Biochemist: What surface does the binder cover on this target, a group-specific protein from Bacillaceae?

Target: MTENRKVELIKKISEDIIRLSVKDKPGRAMSEHEKSIELLARAMCDFSVMYLSPQTDHDEILKGTLSKVKIAFNTIEQSKKHSIVIKRV

Starting binder, a 78-residue minibinder: SQVERDAELVLKMTDEQLKKIIKDFLKANGLNNISDETIDLNVADLKSHFRYPNKATAGYGLKDMLDLIAVRLKSAYG

Backbone model:
């Protein structure tokens, strides 16, 4: 299996993960986990597009990718900040 | 289609125009504290959505993308 074919499969699987996460509607009904998974799957698609199509505007795509990864990180970090402090003795 | 019309509109706009659209939409959704850097990255993401559509969400128009950006930023910074 060629490198391009492997990246095409990664892109396709990542697209399927996005579909499972968004359920045909913008993310109003998504859990925090589903939002973070969707964002990281989109970032994977972005890298796949840049690999398969080197002539695309990589700077523009990478800015969008950076945004999605930052948002995913902050979403996860916010959920950890709201973790219940374990009991006092 | 509405998506094609939205793509034409967005891709003709300057980054400053798109930034104002996003800022105004976020303000209308109660998000007044989003940094200019974060908004600039989302301008790029919005343009990339219409220029290089992802098949999973190729049917997302401008309003859909603004809704998505607002939901994302509420989760991350809200």
């Amino acid at each position: 299996m060629t490198e391009n074919r492997k990246v095409e499969l990664i892109k396709k699987i990542s697209e399927d993960i996005i579909r499972l996460s968004v359920k045909d509607k913008p993310g109003r009904a998504m859990s925090e986990h589903e939002k973070s998974i969707e964002l990281l799957a989109r970032a994977m698609c972005d890298f796949s597009v840049m690999y398969l199509s080197p002539q695309t505007d990589h700077d523009e795509i990478l800015k969008g990718t950076l945004s999605k990864v930052k948002i995913a990180f902050n979403t996860i970090e916010q959920s950890k900040k709201h973790s219940i402090v374990i009991k006092r003795v | 289609s509405q998506v094609e019309r939205d793509a034409e509109l967005v891709l003709k706009m300057t980054d400053e125009q798109l930034k104002k659209i996003i800022k105004d939409f976020l303000k209308a959704n109660g998000l007044n504290n989003i940094s200019d850097e974060t908004i600039d990255l989302n301008v790029a993401d919005l343009k990339s959505h219409f220029r290089y559509p992802n098949k999973a969400t190729a049917g997302y128009g401008l309003k859909d993308m603004l809704d998505l950006i607002a939901v994302r930023l509420k989760s991350a910074y809200g």

Structural biologist: A mostly helical face, where the target's Ile18, Leu39, Ile61, Leu66 and Ile71 lie among many charged side chains. The binder meets it with helix 3, helix 4 and the loop between them. All structures and binding effects here, however believable, are predictions rather than measurements.

Biochemist: What happens with N42A and R51K, both in helix 3?

Structural biologist: Predicted binding is far weaker. In the parent sequence, Asn42 hydrogen-bonds to target Ser67 and Arg51 pairs with target Glu60. Lysine keeps the charge, whereas alanine cannot make that hydrogen bond, but no reliable complex emerges to show which matters.

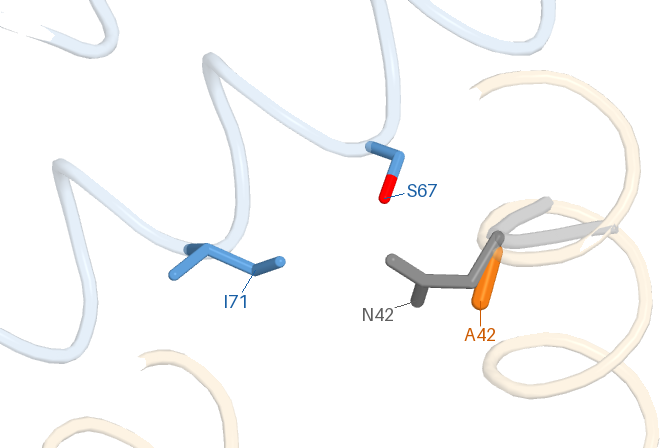
N42A near target Ser67 and Ile71, with the old side chain gray, the new one orange and target residues blue. In every panel, a dashed line is a polar contact in that particular model; the text follows the consensus of the predictions, so the two can differ.

Biochemist: And L41D, in the same helix?

Structural biologist: It is predicted to diminish binding sharply. Leu41 rests against target Lys63, Leu66 and Ser67. A short, charged aspartate probably cannot supply that nonpolar packing, and the binder's placement becomes uncertain.

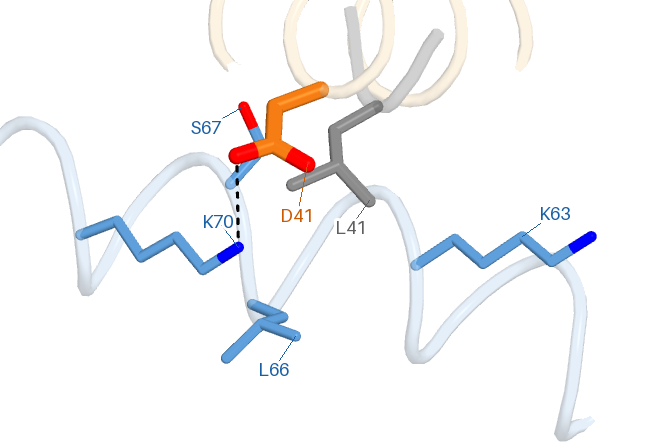
L41D beside target Lys63, Leu66, Ser67 and Lys70.

Biochemist: How about E37R in helix 3, with D67S and S75L in helix 4?

Structural biologist: That candidate scores far below the parent sequence, with no dependable pose. Arginine reverses the charge that paired with target Lys70, and leucine cannot make Ser75's hydrogen bonds to target Glu32 and Lys35. Either could hurt; Asp67 had no stable contact to lose.

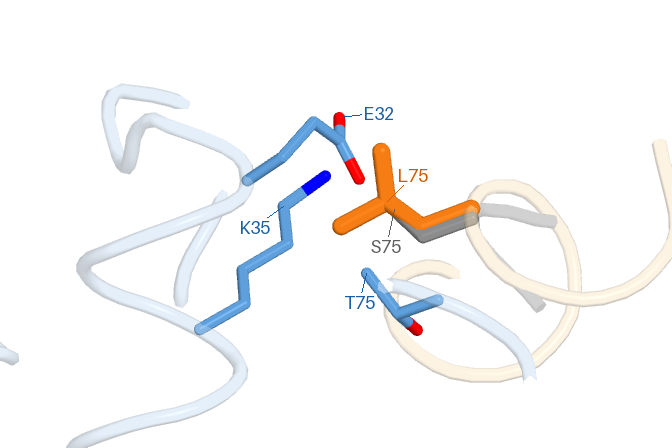
S75L overlaid on the earlier pose, near target Glu32, Lys35 and Thr75.

Biochemist: What about L41F, with L68A in helix 4?

Structural biologist: It is a poorer predicted binder. Phenylalanine touches the same three target residues as leucine, and position 68 makes no lasting contact either way. Binder Asp45 now sits near target Asp46, a possible repulsion, but the contacts offer no clear cause.

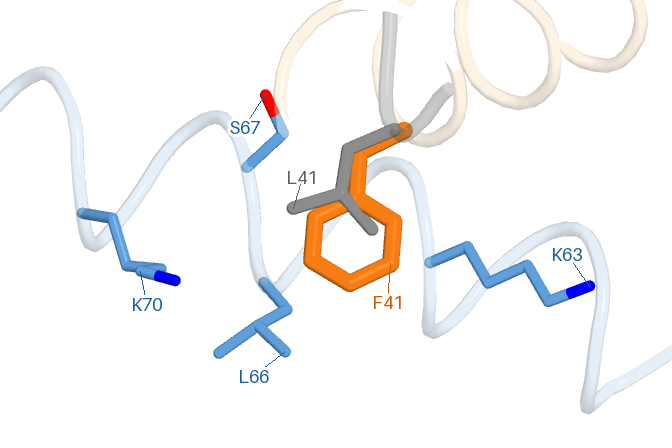
L41F against target Lys63, Leu66, Ser67 and Lys70.

Biochemist: And R51K, with N54T and Y60R in the loop?

Structural biologist: These are predicted to boost binding, and the candidate becomes the parent sequence. Lys51 keeps the salt bridge to target Glu60. Thr54 packs against target Ile18, Arg42 and Cys45, which asparagine only grazed. Arg60, replacing a loosely engaged tyrosine, pairs with target Glu38, although target Arg42 is close. The binder also shifts, gaining a salt bridge from its Asp45 to target Arg42 and losing that from its Glu37 to target Lys70. No single replacement can take the credit.

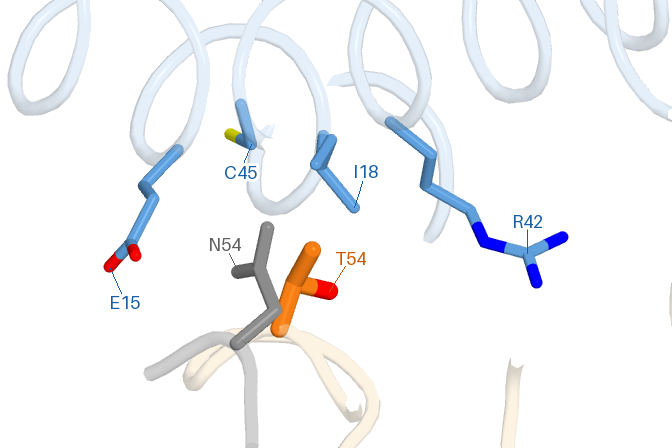
N54T among target Glu15, Ile18, Arg42 and Cys45.

Biochemist: What do K51R, R72H and A76P do?

Structural biologist: Predicted binding is much weaker, and no convincing complex forms. Arginine at 51 was already compatible with target Glu60, so I suspect helix 4. There Arg72 lay against target Leu39, which histidine may not reach, and Ala76 against target Gln78, where proline could distort the helix.

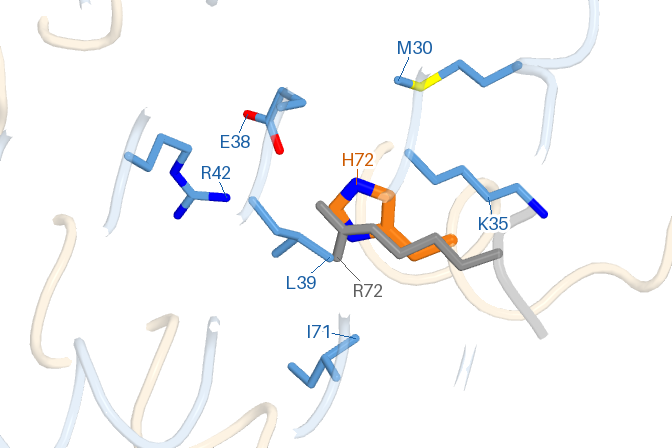
R72H near target Met30, Lys35, Glu38, Leu39, Arg42 and Ile71.

Biochemist: And R72Y with S75N, both in helix 4?

Structural biologist: This is a better predicted binder, and both replacements carry forward. Arg72 sat near the like charge of target Arg42. Tyrosine removes that, packs against target Lys35, Glu38 and Leu39, and hydrogen-bonds to Glu38. Asn75 merely leans on target Lys35, giving up serine's hydrogen bonds, so tyrosine seems the likelier contributor. The pose shifts too, restoring binder Leu41's contacts with target Lys63 and Leu66.

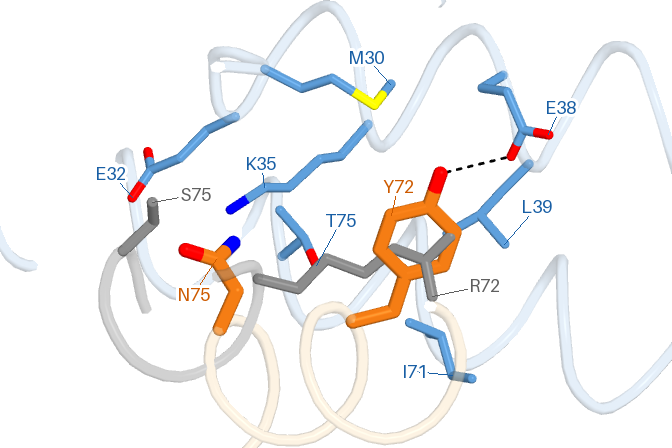
R72Y and S75N with target Met30, Glu32, Lys35, Glu38, Leu39, Ile71 and Thr75.

Biochemist: How does L41D fare alongside M65E and V71L in helix 4?

Structural biologist: It scores below the parent sequence. The binder moves, and Asp41 pairs with target Lys70 instead of covering Lys63 and Leu66. Binder Asn42 loses its bond to target Ser67, Leu71 leaves the target Lys35 that valine touched, and Glu65 loses methionine's faint contact with target Arg42. The new salt bridge apparently cannot compensate.

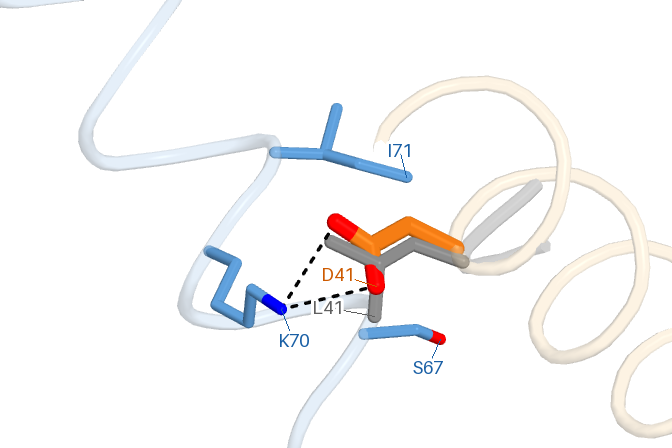
L41D near target Ser67, Lys70 and Ile71, with the old binder overlaid on the new pose.

Biochemist: And L41D with T38I in helix 3 and D67E in helix 4?

Structural biologist: They are predicted to diminish binding greatly. Asp41 again trades leucine's packing for target Lys70 in a shifted pose, and binder Asn42 and Ala44 lose target Ser67 and Lys63. Ile38 only brushes target Asn74, and Glu67 finds no steady partner. Aspartate at 41 has now fared poorly alone and in both combinations.

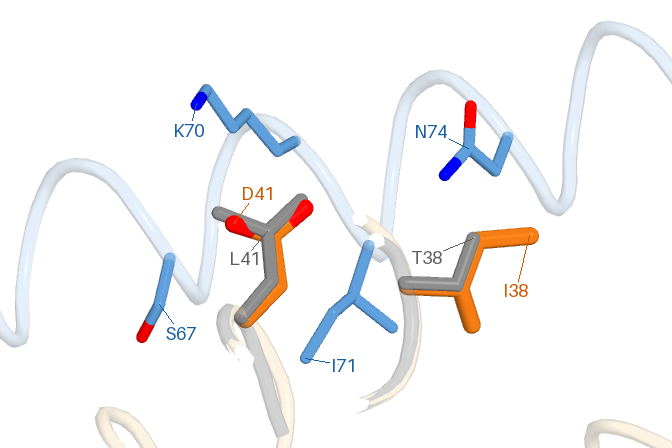
L41D and T38I near target Ser67, Lys70, Ile71 and Asn74, with the old binder overlaid on the new pose.

Biochemist: What about L41F, with K55L and A56H in the loop?

Structural biologist: That is a far poorer predicted binder, without a trustworthy pose. Lys55 made a backbone hydrogen bond with target Glu15, and Ala56 nestled against target Glu15, Ile18 and Arg19. Histidine may be too bulky there, though the other replacements could also contribute.

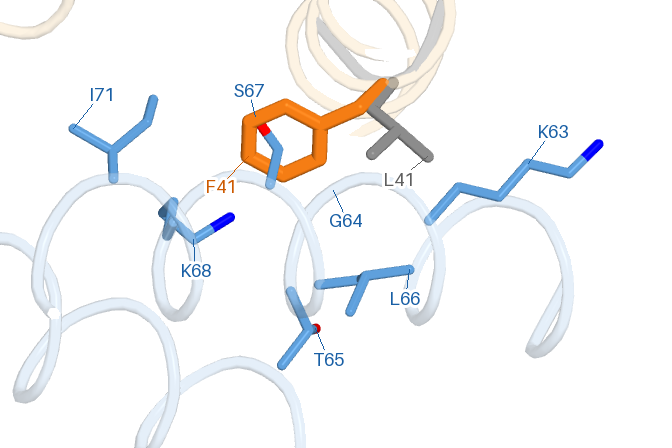
L41F overlaid on the earlier pose, near target Lys63, Leu66, Ser67 and Ile71.

Biochemist: And N42I by itself?

Structural biologist: Predicted binding is weaker. Isoleucine barely reaches target Ser67 and cannot hydrogen-bond to it as asparagine did. Binder Lys47 also loses its salt bridge to target Glu60, while helix 4 gains some contact. This suggests that the polar link helps seat helix 3.

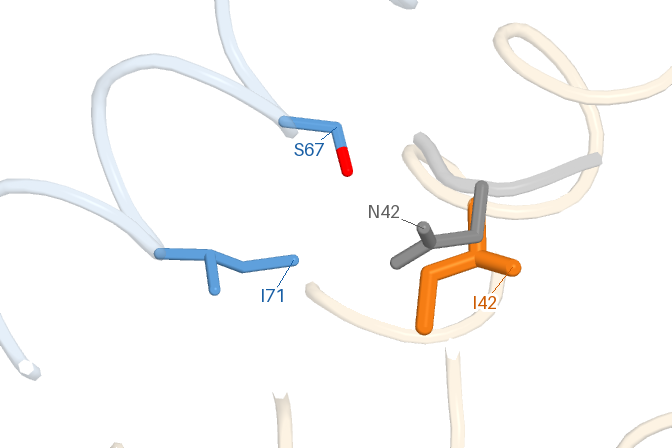
N42I beside target Ser67 and Ile71.

Biochemist: What comes of L11N in helix 1, with D67E and V71L?

Structural biologist: The candidate scores above the parent sequence and takes its place. Positions 11 and 67 have no steady target contact before or after, and Leu71 rests on target Lys35 just as valine did. The contacts leave this gain unexplained.

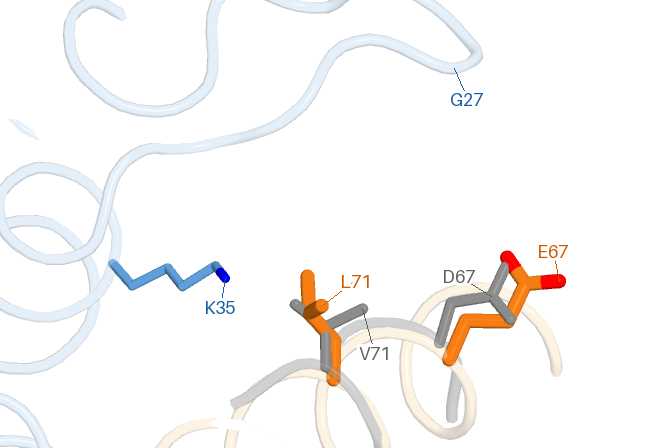
V71L and D67E, shown with target Gly27 and Lys35.

Biochemist: And N33K, in a loop, with N42I and Y72F?

Structural biologist: Predicted binding is far weaker. Phenylalanine lacks the hydroxyl that bonded to target Glu38, and in a shifted pose it leaves target Leu39 for Ile71 and Thr75, keeping Lys35. Ile42 again forfeits the bond to target Ser67, while position 33 stays unengaged. Losing both polar anchors plausibly lets the binder slide.

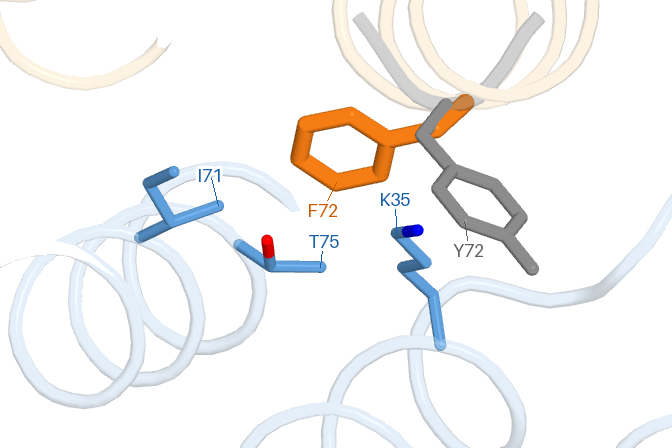
Y72F near target Lys35, Ile71 and Thr75, with the old binder overlaid on the new pose.

Biochemist: What does N75S do alone?

Structural biologist: It is predicted to boost binding, and joins the parent sequence. Where asparagine only packed against target Lys35, serine's small hydroxyl regains hydrogen bonds to both Glu32 and Lys35. Binder Ala56 adds a backbone bond with target Glu15. This supports the idea that tyrosine drove the earlier gain from R72Y with S75N.

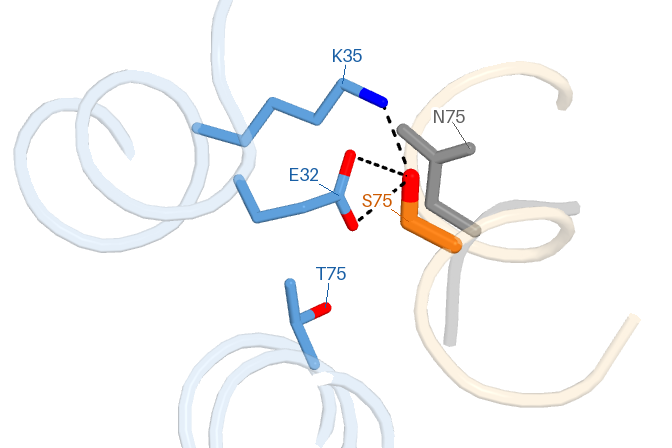
N75S beside target Glu32, Lys35 and Thr75.

Biochemist: How about D45S in helix 3, with Y52E and T54R in the loop?

Structural biologist: It scores far below the parent sequence, with no credible pose. Serine cannot keep Asp45's salt bridges to target Arg42 and Lys68. Glutamate removes the ring lying on target Thr56, Asp57 and Ile61, and brings a negative charge to an acidic area. Arginine may crowd a spot that Thr54 by now touches only lightly. Their effects cannot be separated.

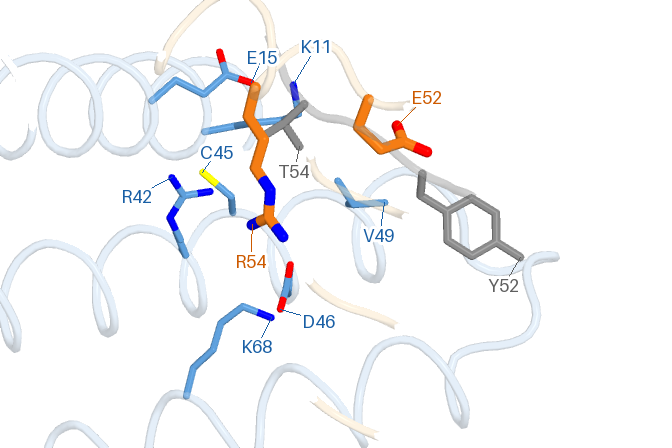
T54R and Y52E with target Lys11, Glu15, Arg42, Cys45, Asp46, Val49 and Lys68.

Biochemist: And Y52T with R60Y, both in the loop?

Structural biologist: They are predicted to diminish binding severely, leaving the placement uncertain. Threonine is probably too short to reproduce Tyr52's packing and its hydrogen bond to the backbone of target Asp57. Tyr60 gives up the salt bridge to target Glu38, but the starting binder docked with tyrosine there, so I suspect position 52 more.

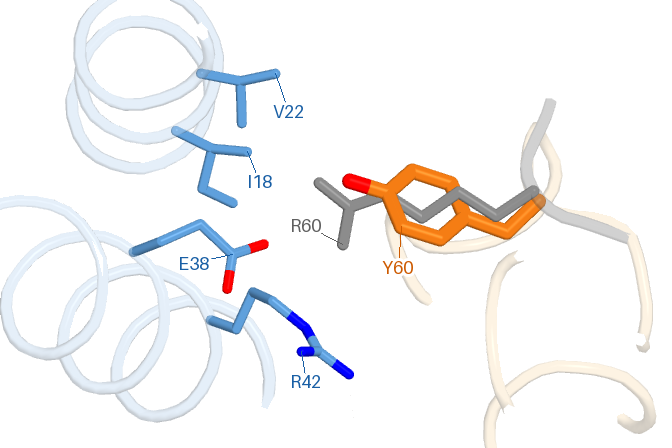
R60Y overlaid on the earlier pose, near target Ile18, Val22, Glu38 and Arg42.

Biochemist: Which design is best overall?

Structural biologist: The candidate produced by N75S, a far better predicted binder than the start, with a confidently modelled interface. It retains L11N, R51K, N54T, Y60R, D67E, V71L and R72Y.

Its sequence: SQVERDAELVNKMTDEQLKKIIKDFLKANGLNNISDETIDLNVADLKSHFKYPTKATAGRGLKDMLELIALYLKSAYG

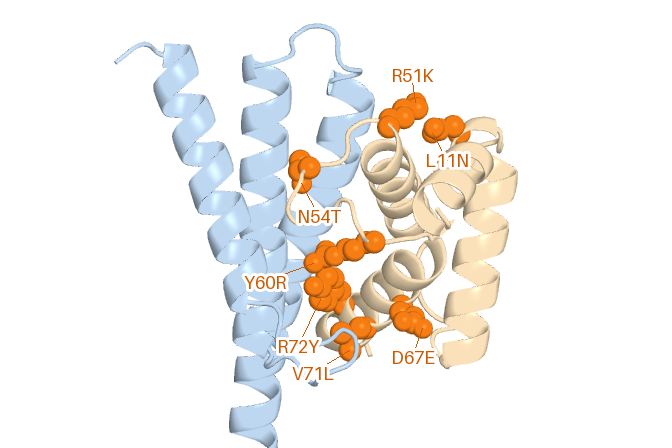
The final complex, with the target pale blue, the binder pale orange and side chains that differ from the start as orange spheres.

Biochemist: So what does this target want from a binder?

Structural biologist: In helix 3, the predictions favor leucine at 41 against target Lys63 and Leu66, and a hydrogen-bonding asparagine at 42 for target Ser67. In helix 4, they favor a small hydroxyl at 75 for target Glu32 and Lys35, and tyrosine at 72 to pack on target Leu39 and bond to Glu38.

Like Tyr72, several other preferences rest only on combined replacements: an acid at 45 for target Arg42 and Lys68, positive charges at 51 and 60 for target Glu60 and Glu38, tyrosine at 52 over target Ile61, and compact residues at 54 and 56.

The predictions argue most directly against aspartate at 41, even when it finds a salt bridge, and isoleucine at 42. More tentatively, avoid phenylalanine at 41, proline at 76, bulk at 56, and removing the ring at 52 or the hydroxyl at 72.